# Antibody Fv mutations against a CopG family protein from Brevundimonas

Target sequence: MSDKTHANVAARLPQSVIAGLKAEREALGLRSVSAVVERRLQRCVANGFAAGISRQPLSGSRVDLAFKRHFVDALKEIAKDQQADLGSLIYSATADLRAPSRLEGVSTRSHLSADLSGARAA

Starting Fv: VH: EVQLQQSGPELVKPGASVKISCKASGYSFDMNPMNWVKQSHGKSLEWIGDIIAIFDSISYNQKFKARATLTVDKSSSTAYMELRSLTSEDSAVYYCVKQISKPKRPIMIFVWGTGTTVTVSS VL: DIVMTQSPASLAVSLGQRATISCRASKSLLQFGKNYLHWYQQKPGQPPKLLIYLASNLASGVPVRFSGSGSGTDFTLNIHPVEEEDVATYYCQHLYDGLSTFGSGTKLEIK

In silico complex, binder last:
Amino acid sequence: MSDKTHANVAARLPQSVIAGLKAEREALGLRSVSAVVERRLQRCVANGFAAGISRQPLSGSRVDLAFKRHFVDALKEIAKDQQADLGSLIYSATADLRAPSRLEGVSTRSHLSADLSGARAA
Amino acid sequence: EVQLQQSGPELVKPGASVKISCKASGYSFDMNPMNWVKQSHGKSLEWIGDIIAIFDSISYNQKFKARATLTVDKSSSTAYMELRSLTSEDSAVYYCVKQISKPKRPIMIFVWGTGTTVTVSS
Amino acid sequence: DIVMTQSPASLAVSLGQRATISCRASKSLLQFGKNYLHWYQQKPGQPPKLLIYLASNLASGVPVRFSGSGSGTDFTLNIHPVEEEDVATYYCQHLYDGLSTFGSGTKLEIK
């Protein structure tokens, strides 16, 4: 009766995103991809989804993620407030794993601007 | 308007523990993180950790993880930070800080508590 | 584990002139198209006050003479024109992904 402490949430994710989540799981030593996504979702909520909420792609592969039931209940509350589905919240938490534009966050150009050499003023 | 009222000053001996309270007024939204910040007498700020009440999610700065405990009483809108095994280096002002973000109106607000002075002396 | 390097440690500026404060991160703070870098002002005996959030957004009630710029690893707070009420210590903060680090602060004085 009470052995259902977790609930499943489905999301449609591109294969490249799924591969990135699996790599992150391994790098962080986490038990599951669900744990990686949970960590990412908690931080997105904390930052108010400042990057925005993107609709999950219909062409994405279905992934079933298991979370604690109270976590799913909190996500449903957020989804209702944001007029979004749960899969889209999950998709939005993986935005940095998608192929970004050339100008977003690529560190090579910041090296060329000599950014590391300018931290000496007093 | 949101206000964070902290408990009063503490004078404690080395090796003891202190538990600081932070009560939110005008606050009904438990999705916003409650952060804790240390400031040693007129010096730089150190982040201790945060707690997101709706998820029961806690993150700690590694420097404090072994000695700090963050909790929340949702029914009274009160956050707590306990710091154990105090030394003279823990003498500081401690702040709670509520991060409030609205995704559809990307506004970030940080509400700072009144501060709690902790003095550790023999 | 991001190191925030803030400079200069102190700055003396004539009234009406420009004050420029720098903050550099050991890793890019650009995540999801936003730079998770905030600027605070702190006067003695008071908690810090938010000036700029997400690198360049002016907080409510903050005068337009404060502005923030930068992206990735390098960020700047500008105060122009500097007024007497701006005498304070200024801090940058990174806050993202369950982690936060503050810069060491910059004391601004009027010369």
């Amino acid at each position: 009766m009470s052995d259902k402490t977790h609930a499943n949430v489905a999301a449609r994710l591109p294969q490249s995103v799924i591969a990135g989540l699996k790599a992150e799981r391994e790098a962080l030593g986490l038990r599951s991809v669900s744990a990686v996504v949970e960590r990412r979702l908690q931080r997105c909520v904390a930052n108010g989804f400042a990057a925005g909420i993107s609709r999950q792609p219909l062409s994405g592969s279905r992934v079933d993620l298991a979370f604690k039931r109270h976590f799913v209940d909190a996500l449903k509350e957020i989804a209702k407030d944001q007029q979004a589905d749960l899969g889209s919240l999950i998709y939005s938490a993986t935005a940095d794993l998608r192929a970004p534009s050339r100008l977003e966050g690529v560190s090579t150009r910041s090296h060329l601007s000599a950014d590391l050499s300018g931290a000496r003023a007093a | 308007e949101v206000q964070l009222q902290q408990s009063g000053p503490e004078l404690v001996k080395p090796g003891a523990s202190v538990k600081i309270s932070c009560k939110a007024s005008g606050y009904s939204f438990d999705m916003n993180p409650m952060n804790w910040v240390k400031q040693s007498h007129g010096k730089s700020l150190e982040w201790i950790g945060d707690i997101i009440a709706i998820f029961d999610s806690i993150s700690y700065n590694q420097k404090f993880k072994a000695r700090a405990t963050l909790t929340v009483d949702k029914s009274s809108s009160t956050a707590y930070m306990e710091l154990r095994s105090l030394t003279s280096e823990d003498s500081a002002v401690y702040y709670c800080v509520k991060q409030i973000s609205k995704p559809k109106r990307p506004i970030m607000i940080f509400v700072w508590g009144t501060g709690t002075t902790v003095t550790v002396s023999s | 584990d991001i190191v925030m390097t803030q400079s200069p440690a102190s700055l003396a500026v004539s009234l009406g002139q420009r004050a420029t404060i720098s903050c550099r991160a050991s890793k890019s703070l650009l995540q999801f198209g936003k730079n998770y870098l905030h600027w605070y002002q702190q006067k003695p005996g008071q908690p810090p006050k938010l000036l700029i959030y997400l690198a360049s957004n002016l907080a409510s009630g903050v005068p337009v003479r404060f502005s923030g710029s930068g992206s990735g690893t390098d960020f700047t707070l500008n105060i122009h024109p500097v007024e007497e009420e701006d005498v304070a210590t200024y801090y940058c903060q990174h806050l993202y992904d369950g982690l936060s680090t503050f810069g060491s602060g910059t004391k601004l004085e009027i010369k």

The target is a ribbon-helix-helix protein of the CopG family from Brevundimonas sp. SPF441. The site spans a helix from R39 to N47, the following loop, and helical residues around A74 and A93. At the start, VH F55 lies against target V45, F71 and I78, VL Y36 rests on target N47 and A50, and VL D97 forms a salt bridge with target R39.

All structures and outcomes here are computed, not measured. Numbering is sequential along each chain. Binder residues are marked VH or VL, and each step is compared with the parent, the best design so far.

## Step 1: VH I to W at position 54, VL D to P at position 97

Provided both mutations are present, the binder's hold is predicted to loosen, and the parent stays. In the parent, VH I54 touches target A74 and E77, and VL D97 pairs with target R39. The variant has no reliable pose. Tryptophan adds bulk and proline removes a charge, so either could be responsible.

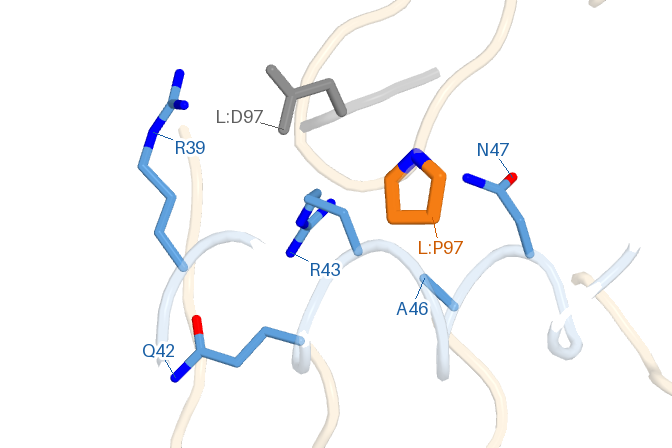
VL D to P at position 97, overlaid on the parent's pose near target R39 and R43, with the old side chain gray, the new one orange and target residues blue. Dashes in these pictures mark polar contacts in a single prediction; only those that persist from model to model count as bonds in the text.

## Step 2: VH P to L at position 33

With leucine here, predicted association deteriorates, so proline stays. VH P33 rests on target A46, whereas the variant cannot be placed with confidence. The compact ring may fit or shape CDR-H1 better.

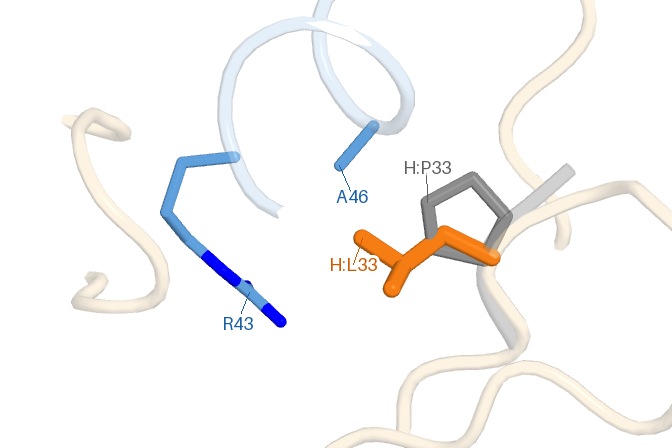
VH P to L at position 33, overlaid on the parent's pose beside target R43 and A46.

## Step 3: VL G to F at position 98

The prediction is that this mutation strengthens binding, and it carries forward. Glycine has no steady contact, while VL F98 lies against target R39, Q42, R43 and R120. An aromatic face can suit arginine side chains. The pose also shifts, bringing VH I52 onto target V45, so the gain may be partly indirect.

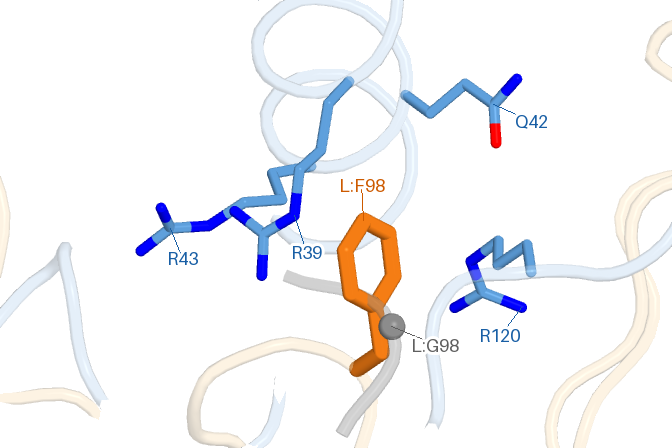
VL G to F at position 98, with target R39, Q42, R43 and R120.

## Step 4: VH K to Y at position 102

In this binder, tyrosine barely alters predicted binding, and lysine stays. Neither side chain makes a steady contact with the target in these poses.

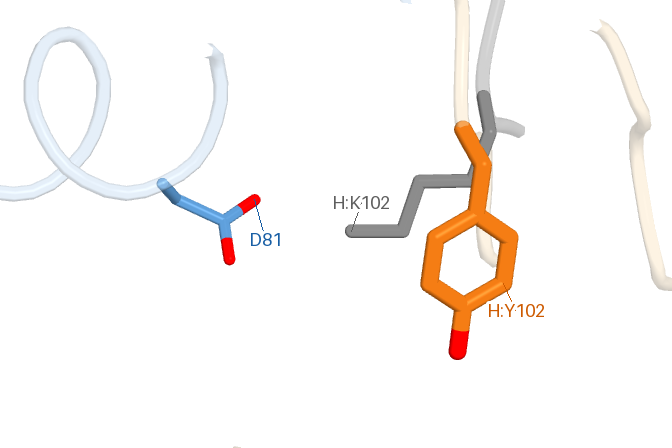
VH K to Y at position 102, with target D81.

## Step 5: VL Y to F at position 36

Provided phenylalanine is present, the hold is expected to tighten, and this becomes the parent. Removing the hydroxyl costs a hydrogen bond to target N47, but the ring keeps its packing and adds target A51. In the shifted pose, VH M108 reaches target A50 and VH Q99 switches its backbone partner from target A46 to N47. The benefit may come from this reseating.

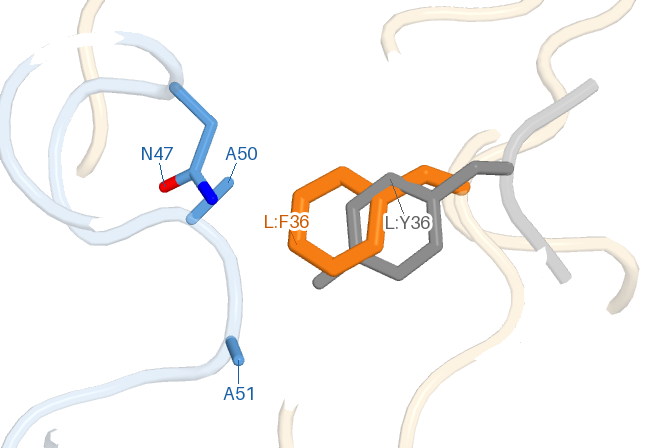
VL Y to F at position 36, with target N47, A50 and A51.

## Step 6: VH M to T at position 31, VL Q to Y at position 31, VL F to Y at position 36

With these mutations, modelled association deteriorates, and none is kept. VH T31 retains methionine's packing and adds a hydrogen bond to target D81. However, VL Y31 trades glutamine's hydrogen bond to target R43 for packing on E104, and VL Y36 lacks the contact with target A51. The pose moves and VL F32 leaves target R43, C44 and A93, suggesting that CDR-L1 is displaced.

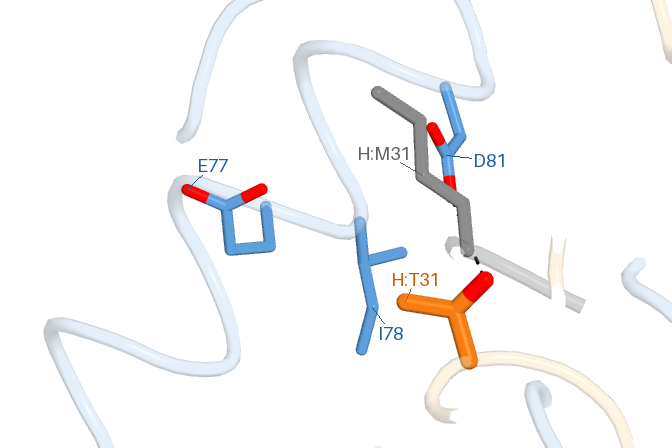
VH M to T at position 31, with target E77, I78 and D81.

## Step 7: VL F to G at position 98

The prediction is that this reversion leaves binding about unchanged, so phenylalanine stays. Glycine gives up the ring's packing on target R39, Q42 and R43 and only grazes A46. The contacts do not explain why this costs so little, but the ring appears dispensable in this parent.

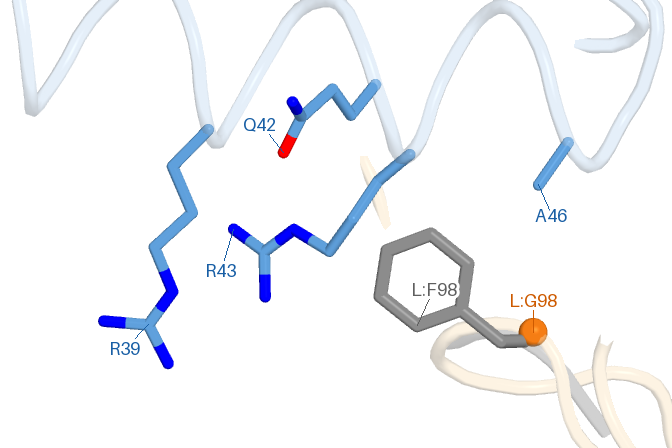
VL F to G at position 98, with target R39, Q42, R43 and A46.

## Step 8: VL Q to Y at position 31

In this binder, tyrosine sharply reduces predicted binding, and glutamine stays. VL Y31 still hydrogen-bonds to target R43 and adds H111. Yet the pose shifts, and VH Q99 and VH S101 lose their bonds to the backbone of target N47 and G48. The ring may be hard to accommodate without moving the Fv, which could also account for step 6.

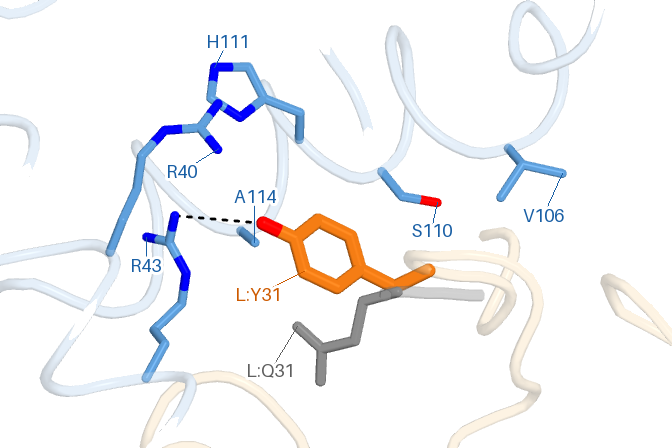
VL Q to Y at position 31, with the parent overlaid on the new pose near target R40, R43 and H111.

## Step 9: VH M to L at position 108, VL F to Y at position 32, VL L to T at position 95

Provided all three are present, the hold is predicted to loosen, and the parent stays. VH L108 loses methionine's contact with target A50, and VL T95 loses leucine's with target N47. As the pose shifts, VL Y32 moves off target R43 and A93 toward A51, A95 and D96. Lost nonpolar packing is a plausible cause, though no mutation is isolated.

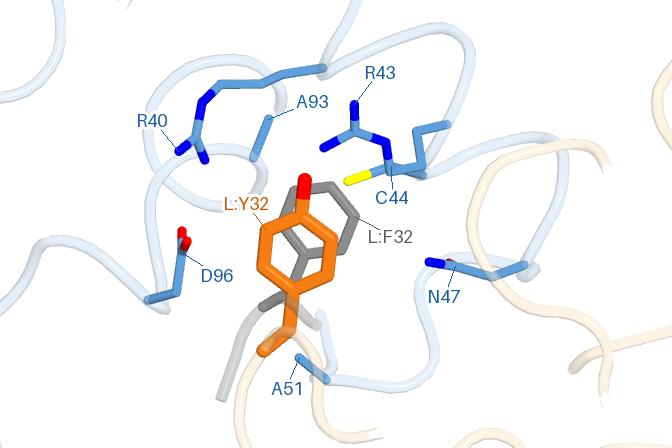
VL F to Y at position 32, with target R43, C44, A51, A93 and D96.

## Step 10: VH M to T at position 31, VH N to H at position 32, VL F to Y at position 36

With these mutations, predicted association improves, and all carry forward. VH T31 keeps the packing on target E77 and I78, while VH H32 hydrogen-bonds to target D81, which asparagine does not steadily reach. VL Y36 gives up target A51 but bonds to the G48 backbone, a different partner from the one lost in step 5. The added polar contacts may explain the gain, though credit belongs to the set.

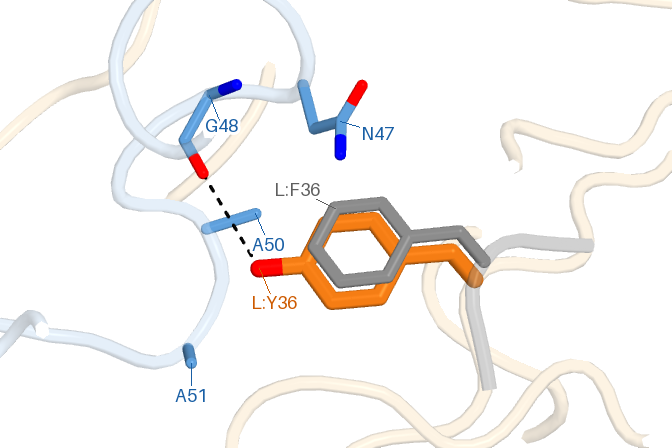
VL F to Y at position 36, with target N47, G48, A50 and A51.

## Step 11: VH M to F at position 108, VL L to F at position 54

The prediction is that this pair strengthens binding, and it becomes the parent. VH F108 leaves target A50 and only brushes N47. VL F54 extends leucine's contact with target A50 to G48, where the lack of a side chain can let a ring lie close. The pose shifts, and VH K102 gains a salt bridge with target D81. Either mutation could contribute.

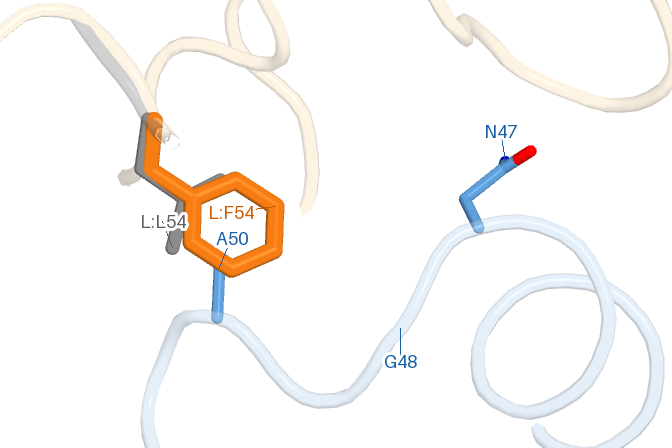
VL L to F at position 54, with the parent overlaid on the new pose near target N47, G48 and A50.

## Step 12: VL G to K at position 33

In this binder, lysine has little effect on predicted binding, so glycine stays. VL K33 packs against target D96, which glycine only skims, but the opposite charges form no salt bridge.

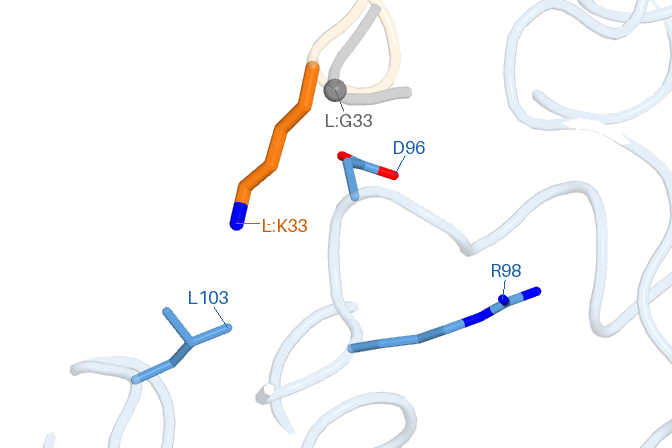
VL G to K at position 33, with target D96, R98 and L103.

## Step 13: VL F to W at position 54

Provided tryptophan is present, the hold is expected to loosen greatly, and phenylalanine stays. VL W54 keeps target G48 and A50 and adds F49. Meanwhile VH S101 and VH P103 lose target F49, and the salt bridge from VH K102 to target D81 breaks. The larger ring may crowd CDR-H3.

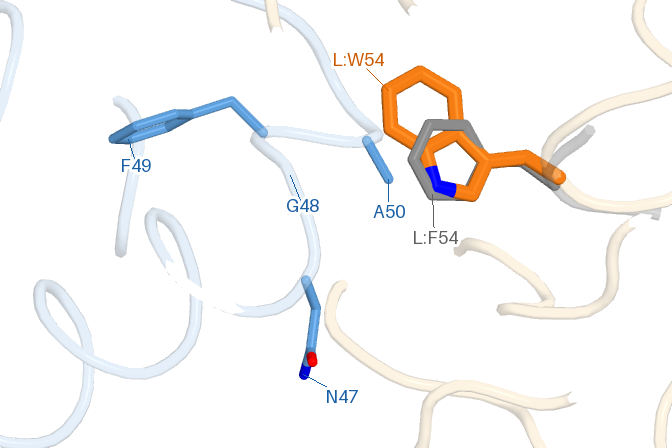
VL F to W at position 54, with target N47, G48, F49 and A50.

## Step 14: VH I to T at position 58, VL F to L at position 54

With this pair, modelled association deteriorates, and the parent stays. VH T58 just brushes target R120 and A121, where isoleucine has no steady contact. VL L54 keeps target A50 but loses G48, and the same CDR-H3 contacts disappear as in step 13. This suggests phenylalanine's size supports that loop, although the VH mutation may also matter.

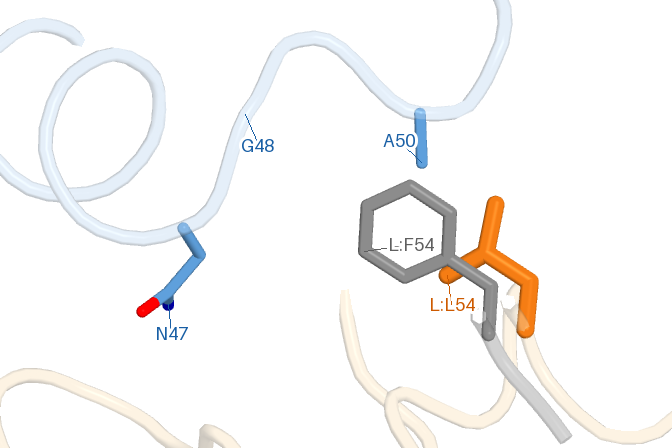
VL F to L at position 54, with target N47, G48 and A50.

## Step 15: VH D to E at position 50

The prediction is that glutamate leaves binding about the same, so aspartate stays. Aspartate has no steady contact, and the longer acid only grazes target A46, which offers no charge to pair with.

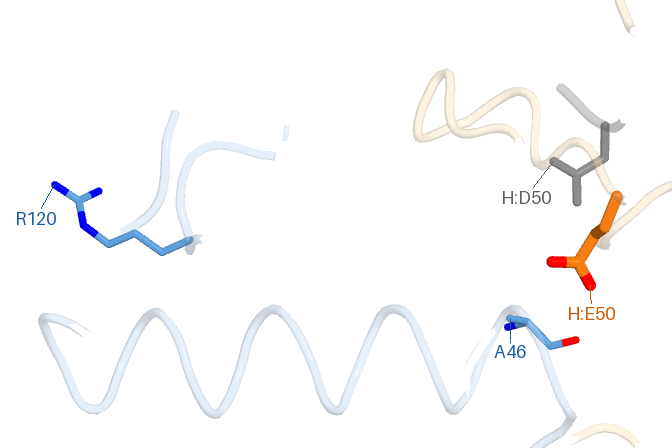
VH D to E at position 50, with target A46 and R120.

## Final design

The best design comes from step 11 and is predicted to bind far better than the start, with a confidently modelled interface. Its mutations give VH T31, H32 and F108, and VL F54 and F98.

Final Fv: VH: EVQLQQSGPELVKPGASVKISCKASGYSFDTHPMNWVKQSHGKSLEWIGDIIAIFDSISYNQKFKARATLTVDKSSSTAYMELRSLTSEDSAVYYCVKQISKPKRPIFIFVWGTGTTVTVSS VL: DIVMTQSPASLAVSLGQRATISCRASKSLLQFGKNYLHWYQQKPGQPPKLLIYFASNLASGVPVRFSGSGSGTDFTLNIHPVEEEDVATYYCQHLYDFLSTFGSGTKLEIK

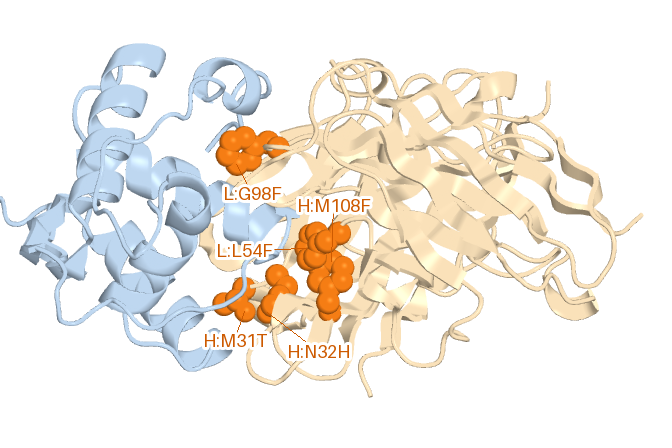
The final complex, with the target pale blue, the binder pale orange and side chains that differ from the start as orange spheres.

## What this target wants

The predictions favor nonpolar side chains over target V45, A46, F71, A74 and I78, supplied by VH P33, I52, I54 and F55. Target D81 takes hydrogen-bond donors and a positive charge, from VH S28, H32 and K102. Target R39 and R43 pair with the acidic VL D97, alongside polar VL Q31 and the rings of VL F32 and F98, the last seemingly optional.

Along target A46 to A50, the favored design combines backbone hydrogen bonds from VH Q99, VH S101 and VL Y36 with packing from VL L95 and VL F54. Phenylalanine can also serve at VL position 36, depending on the surroundings.

The predictions argue most strongly against tyrosine at VL position 31 and tryptophan at VL position 54, and also against leucine at VH position 33. A larger side chain that adds a contact can still lower predicted binding when contacts elsewhere are lost.